Side-chain changes in a minibinder against a Paenibacillus histidine phosphatase family protein

The target is a histidine phosphatase family protein from Paenibacillus, possibly just one domain of it. The site is a stretch of largely hydrophobic beta strands, bordered by loops and helices. All structures and binding outcomes here come from computer prediction, and none has been measured in an assay.

Target sequence: MVDITLDDHLYELDIAGWDGRTRDDVAQADPILFEQFTNHPELFHPAQGENFQDLQKRVITFVTSIQVKHVEETILIVSHSGVIKMILDFVESKPLSEYRKRRSIPNGSLSIVSIEEHGAVVELEADVQHLQDLIMA

The starting binder, 83 residues long: MSRRRRLAIIQDADLERALRKGLGRSEREFAEERFRRALEAVAPYISPEEFEKLRVIVSSDGKPHVARVKRIIAELREEAERR

In silico complex, binder last:
């Protein structure tokens, strides 16, 4: 009875030239590009794969398509930290230059975004209260 | 008439990593429990009817997890109906 849709807008940022490499390796090979990735996402333009503008564009396309398609529905989205940060930034109208100001999205965390005719709000961001009694050490 | 739509967004890279790397049963069960707990935490934000009709969208690179996600959601829906 559960119907699940796969969506190509939700995959993690694709840095094809960095696949399989360590942070130290990529930082040594192209320290300017690595510094841009780390601190200035709006300037990060790798020769292969995606930049953050590409991620932003597909996230905006995804969120706006939901705004017009599903009246009075709740949509469960299962995705990755980078995509979720971009969704939250879009909802809060944050520029790409501030992408690194938002804290990372923990594994298993829950975020809730409410979308209405005249705007959207983040009701819950990266919440892990449901995991606090889960001890797996 | 309400025109509110909600996105319930769960970060699930931890479970994907556990399944892909063939981690032990306890680690897989822990990762599944984290996902289940996240879904249960959605309940205060939506009605039982909304939860029954929940549309689920998974990132395309999350394809290996679809069967697991279906099972957990079905279990939680059955539990909600009995309440």
């Amino acid at each position: 009875m559960v119907d699940i849709t796969l969506d190509d807008h939700l995959y993690e940022l694709d840095i094809a030239g960095w696949d399989g490499r360590t942070r130290d390796d990529v930082a040594q090979a192209d320290p300017i590009l690595f510094e841009q990735f780390t601190n200035h996402p709006e300037l990060f333009h790798p020769a292969q794969g995606e930049n953050f503008q590409d991620l932003q564009k597909r996230v905006i396309t995804f969120v706006t398509s939901i705004q017009v398609k599903h009246v009075e529905e709740t949509i469960l989205i299962v995705s990755h930290s980078g995509v979720i940060k971009m969704i939250l930034d879009f909802v809060e109208s944050k520029p790409l230059s501030e992408y690194r100001k938002r804290r990372s999205i923990p594994n298993g965390s829950l975020s809730i975004v409410s979308i209405e005719e005249h705007g959207a709000v983040v009701e819950l961001e990266a919440d892990v209260q449901h995991l606090q009694d889960l001890i797996m050490a | 008439m309400s025109r509110r739509r909600r996105l319930a967004i769960i970060q699930d890279a931890d479970l994907e990593r556990a399944l892909r790397k063939g981690l032990g049963r306890s680690e897989r069960e822990f990762a599944e429990e984290r996902f289940r707990r996240a879904l249960e935490a959605v309940a205060p934000y939506i009605s039982p009817e909304e939860f029954e009709k929940l549309r689920v969208i998974v990132s395309s690179d999350g394809k290996p997890h679809v069967a697991r996600v279906k099972r957990i959601i079905a279990e939680l829906r059955e539990e909600a109906e009995r309440r």

The binder's first strand, Arg5 to Gln11, pairs with target strands on both sides, around target Ile75 to Ser79 and Ser109 to Ile115. Its second strand, Arg55 to Val58, runs between target Thr5 to Asp7 and Thr74 to Val78. Its second helix lies against target Leu110, Ile112 and His130 to Leu134, and its fourth covers the target's N-terminus.

Each round changes the best design so far, which I call the reference. Residues below are the binder's unless I assign them to the target.

Round 1 is Arg37→Lys + Ile46→Leu, and predicted binding is on par with the reference. In the second helix, Lys37 keeps the packing on target Leu131 and Leu134, but loses arginine's contacts with target His130 and its salt bridge to target Asp133. Leu46, in the following loop, rests on target Thr74 as isoleucine does. Those polar contacts seem dispensable in this combination, and the starting design remains the reference.

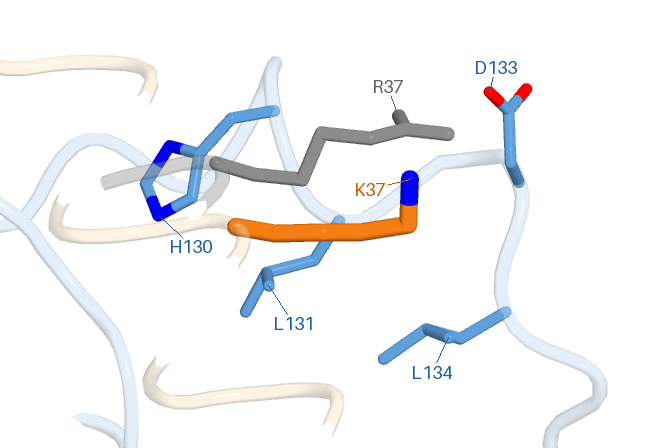
Arg37→Lys by target His130, Leu131, Asp133 and Leu134, with the old side chain gray, the new one orange and target residues blue. Each close-up shows one of several predicted models, with close polar atoms joined by dashes; only those that persist from model to model count as bonds in the text.

With Leu7→Phe in round 2, engagement with the target likely remains steady. This first-strand side chain sits among target Ile66, Ile75, Ile77, Val113 and Ile115. The ring keeps the backbone pairing but no longer packs on target Ile77 or Val113, so the pocket appears to accept extra bulk without rewarding it. Leucine stays.

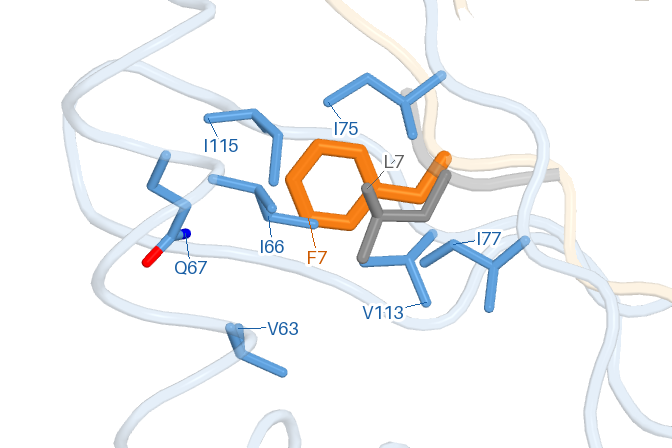
Leu7→Phe among target Ile66, Ile75, Ile77, Val113 and Ile115.

Round 3 brings Asp12→Ala + Ser60→Pro, and the predicted direction for binding is upward. Ala12, just past the first strand, keeps the backbone bond to target Ser79 while shedding a charge. In the loop after the second strand, Pro60 trades serine's hydrogen bonds to target Asp7 and Asp8 for packing on target Leu6, Asp7, Asp8 and Tyr11. Proline may stiffen the loop, and alanine may avoid the cost of partly burying a carboxylate, but the credit cannot be divided. Both go into the new reference.

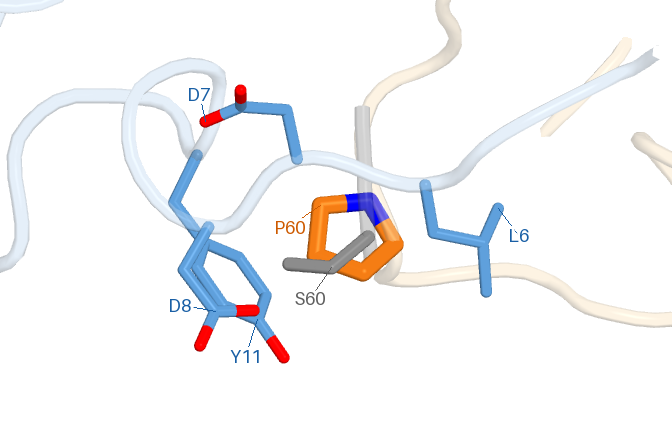
Ser60→Pro next to target Leu6, Asp7, Asp8 and Tyr11.

As for Ile9→Leu + Ala13→Leu in round 4, the variant is predicted to bind more loosely. Leu9 retains the first strand's contacts with target Ile77, Ile84 and Ser111 and adds target Ile87. Leu13, in the first helix, packs on target His80, which alanine only grazes. These gains do not explain the decline, though leucine may suit the strand less well than beta-branched isoleucine. Neither change is kept.

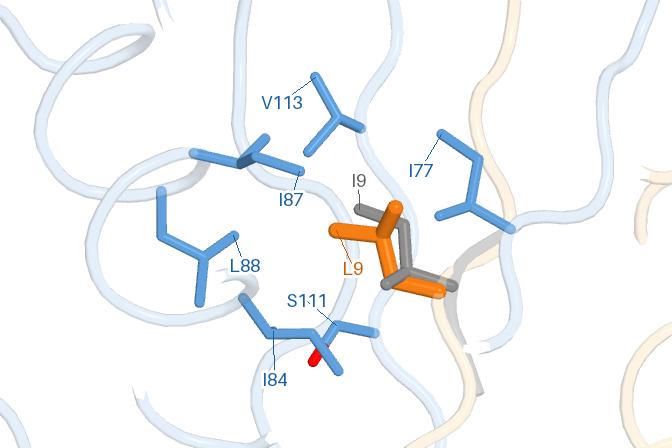
Ile9→Leu near target Ile77, Ile84, Ile87 and Ser111.

In round 5, Arg34→Met + Arg55→Gln renders the binder less potent in the prediction. Met34, in the second helix, still packs on target Leu131 and adds target Asn107. Gln55, in the second strand, hydrogen bonds to target His70 but gives up the salt bridge to target Glu73. Losing that charge pair is a plausible cost, although either change could be responsible, and both are dropped.

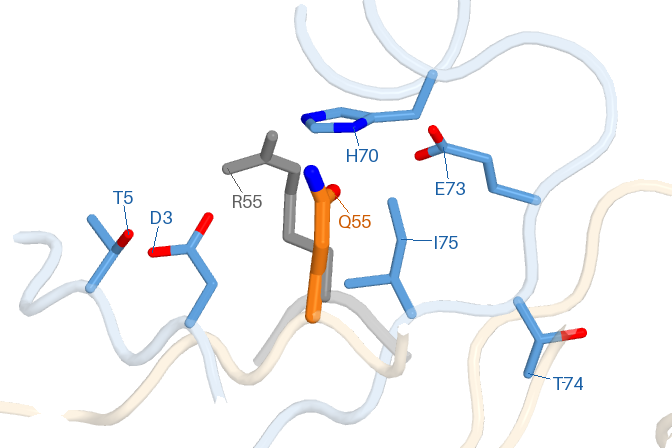
Arg55→Gln beside target His70, Glu73, Thr74 and Ile75.

Versus the reference, round 6's Asp14→Gln + Ile46→Asn is probably a much weaker binder. Gln14, in the first helix, makes the same contacts with target Asn107 as aspartate, whereas Asn46 all but loses target Thr74. Since leucine is tolerated at 46 in round 1, I suspect this spot needs a hydrophobic side chain, but Gln14 may contribute too. The reference stands.

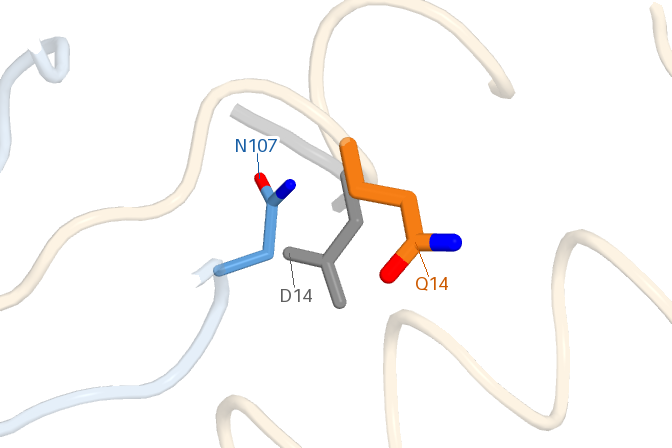
Asp14→Gln next to target Asn107.

Round 7 is Arg34→Ala + Ser59→Thr, with predicted binding worse than the reference's. Ala34 hardly reaches target Leu131. Thr59, just after the second strand, packs on target Ser79 and His80 and bonds to the backbone of target Leu10, but loses serine's hydrogen bond to target His80. Either loss could matter, and the pair is discarded.

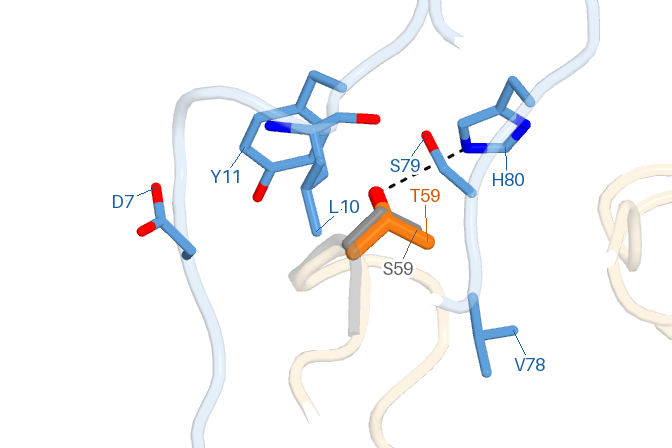
Ser59→Thr among target Leu10, Val78, Ser79 and His80.

With Leu54→Lys in round 8, engagement likely fades. Leucine, in the loop leading into the second strand, covers target Thr74 and Leu76, while lysine holds on to target Leu76 alone. This is a single change, so the reading is cleaner: a flexible, charged side chain seems a poor cover for this largely nonpolar patch. Leu54 stays.

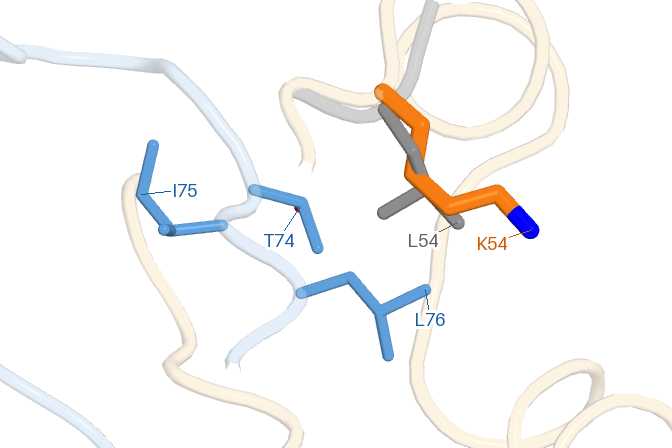
Leu54→Lys against target Thr74, Ile75 and Leu76.

Round 9 combines Arg6→Phe + Ile9→Asn, and predicted binding heads sharply downward. Phe6 packs on target Thr74, Ile75, Leu76 and Ile112 but forfeits the salt bridge to target Glu123. Asn9 leaves target Ile77 and Ser111 and bonds to the backbone of target Ile105, Pro106, Gly108 and Ser109, roughly where Gln11 sits in the starting design. This suggests that the first strand slips out of register, perhaps because asparagine cannot anchor it in a hydrophobic pocket. The changes are not tested separately, and neither is kept.

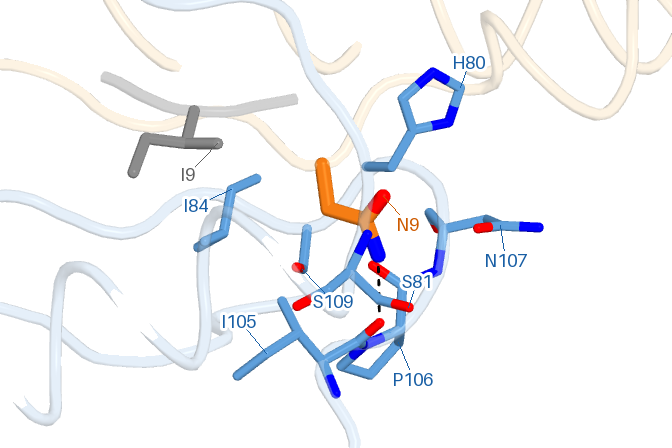
Ile9→Asn near target Ser81, Ile84, Ile105, Pro106 and Ser109, with the old binder laid onto the new pose.

Arg34→Leu, alone in round 10, is predicted to bind the target more loosely. Leucine keeps the packing on target Leu131 and adds target Leu134, so the local contacts do not account for it. Methionine and alanine here also appear in variants predicted to be weaker, which hints that arginine's charge or reach is useful. It stays in place.

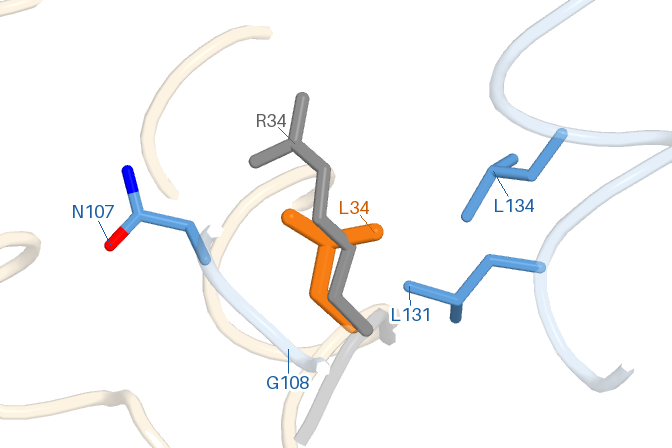
Arg34→Leu near target Asn107, Leu131 and Leu134.

In round 11, Arg5→Asp + Val69→Trp is expected to make the binder less potent. At the start of the first strand, arginine hydrogen bonds to the backbone of target Ile66, His70 and Val71. Aspartate bonds to the backbone of target Glu72 and Glu73 instead, placing its negative charge beside acidic residues. Trp69, in the fourth helix, reaches target Val78, where valine merely brushes target Ile4. Charge repulsion or crowding could be the cause, and both changes are set aside.

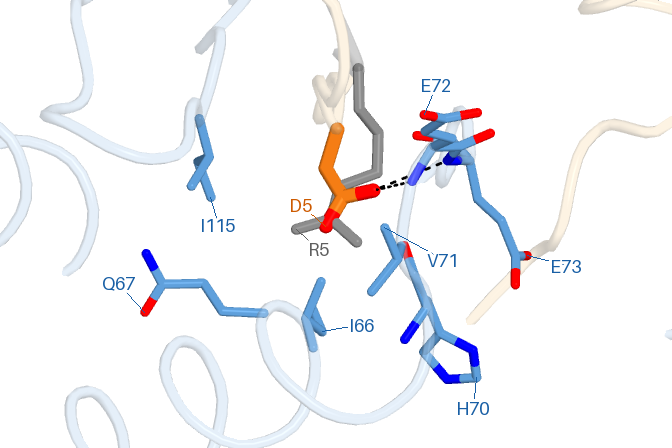
Arg5→Asp near target Ile66, His70, Val71, Glu72 and Glu73.

Round 12's Val58→Tyr + Val66→Phe is probably weaker than the reference. Tyr58 preserves the second strand's backbone bonds and its packing on target Val78, but loses target Ile4. Phe66, in the fourth helix, touches target Ile4 and Leu6 just as valine does. The rings may be too bulky together around the target's N-terminal strand, so the valines remain.

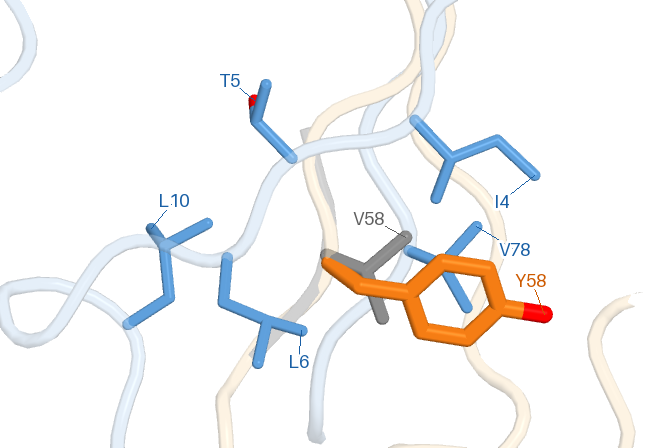
Val58→Tyr near target Ile4, Thr5, Leu6 and Val78.

Round 13 is Arg3→Gln, and modelled binding matches the reference. In the binder's N-terminal tail, a salt bridge to target Glu72 gives way to packing on target Val71. Arg3 pairs with target Glu117 in the starting design, so this looks like a mobile, peripheral contact worth little. The reference is unchanged.

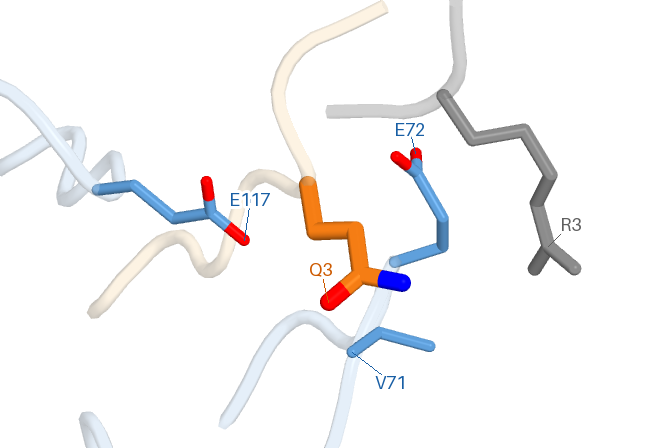
Arg3→Gln near target Val71, Glu72 and Glu117, with the old binder laid onto the new pose.

With Phe35→Tyr + Arg37→Phe in round 14, engagement likely falls a long way. Tyr35 still packs on target Val78, but may bring a hydroxyl into nonpolar surroundings. Phe37 keeps only target Leu134, losing target His130, Leu131 and Asp133. Lysine also lacks the salt bridge in round 1 without a predicted penalty, so that loss alone is an unlikely explanation. The ring's shape or the new hydroxyl could be at fault, and neither change carries forward.

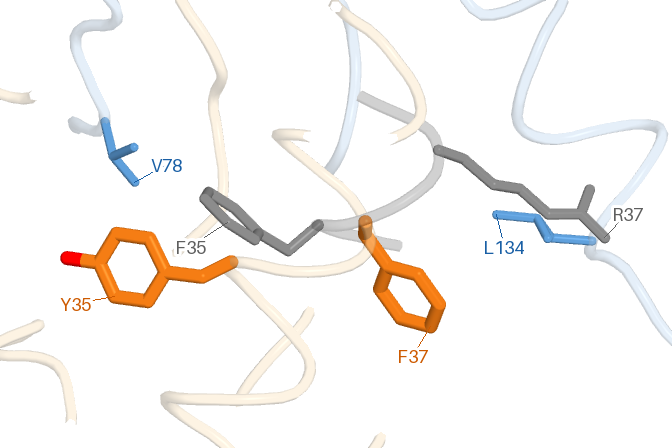
Phe35→Tyr + Arg37→Phe by target Val78 and Leu134, with the old binder laid onto the new pose.

Round 15 is Leu7→Ile, and predicted binding moves upward. Isoleucine packs on target Ile75, Ile77 and Ile115 and keeps the backbone bond to target Val113, while losing side-chain contact with target Ile66 and Val113. Added local packing is therefore not the reason. Beta-branching may steady the strand, something neither leucine nor phenylalanine offers. This variant becomes the reference.

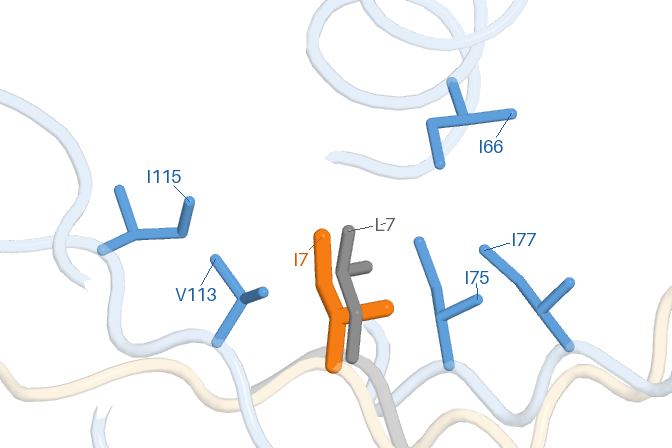
Leu7→Ile among target Ile66, Ile75, Ile77, Val113 and Ile115.

Tyr45→Leu, in round 16, is predicted to loosen binding. From the end of the second helix, tyrosine spans target Ile112, Glu123 and Leu124, whereas leucine reaches only target Ile112. The broad ring seems necessary to cover this strand surface, and it is retained.

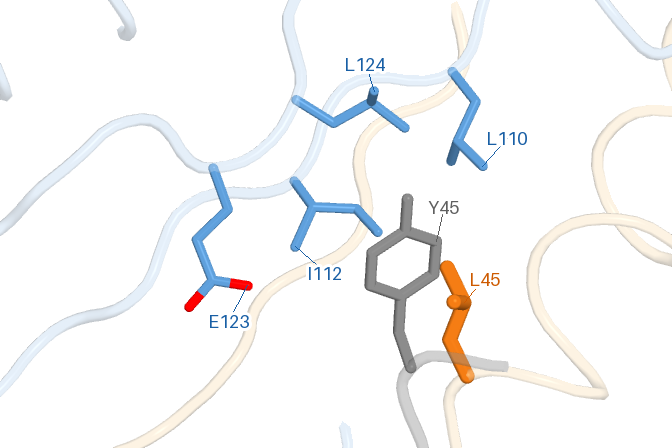
Tyr45→Leu near target Ile112, Glu123 and Leu124.

In round 17, Ile10→Val + Lys70→Arg leaves the binder less potent in the model. Val10 keeps the first strand's packing on target Leu76 and its backbone bonds to target Ile77 and Ser79. Arg70, in the fourth helix, covers target Val2 and Ile4 as lysine does. With the same partners at both positions, the cause is unclear, though valine may leave a small cavity. Neither is adopted.

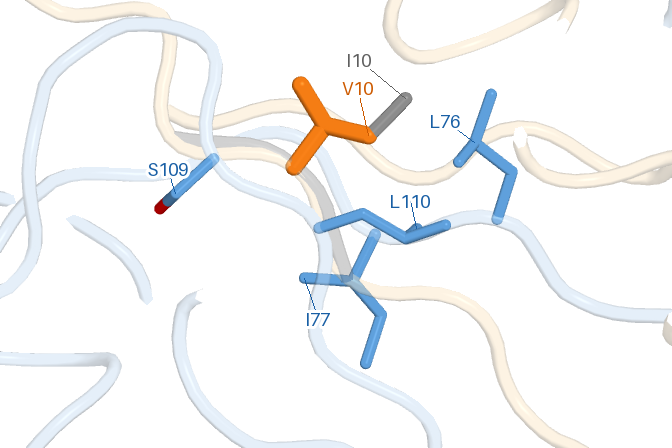
Ile10→Val near target Leu76, Ile77, Ser109 and Leu110.

The best design overall carries Leu7→Ile + Asp12→Ala + Ser60→Pro. It is predicted to bind far better than the starting design, and its interface is modelled with confidence.

Its sequence: MSRRRRIAIIQAADLERALRKGLGRSEREFAEERFRRALEAVAPYISPEEFEKLRVIVSPDGKPHVARVKRIIAELREEAERR

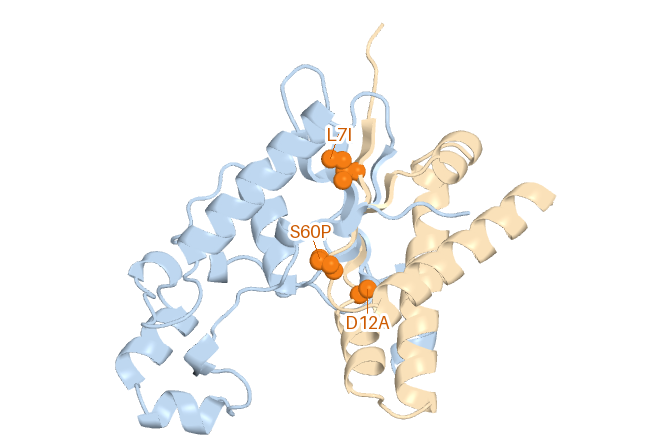
The final complex, with the target pale blue, the binder pale orange and the side chains that differ from the start as orange spheres.

For this target, the predictions favor two binder strands paired tightly into its sheet and held by aliphatic side chains. Isoleucine is the favored residue at 7, facing target Ile75, Ile77 and Ile115, and Leu54 suits target Thr74 and Leu76. Paired changes point less firmly to Ile9, Ile10, compact valines at 58 and 66, and a hydrophobic residue at 46. Ala12 and Pro60 are favored together at the strand exits.

In the second helix, the predictions favor the broad ring of Tyr45, arginine at 34, and probably a long, flexible basic residue at 37. Arg5, Arg6 and Arg55 plausibly suit the target's acidic edge, while position 3 appears forgiving. They argue against lysine at 54 and, more tentatively, polar residues at 9 or 46, an acid at 5, and new rings or hydroxyls at the packed positions 35, 37, 58 and 66.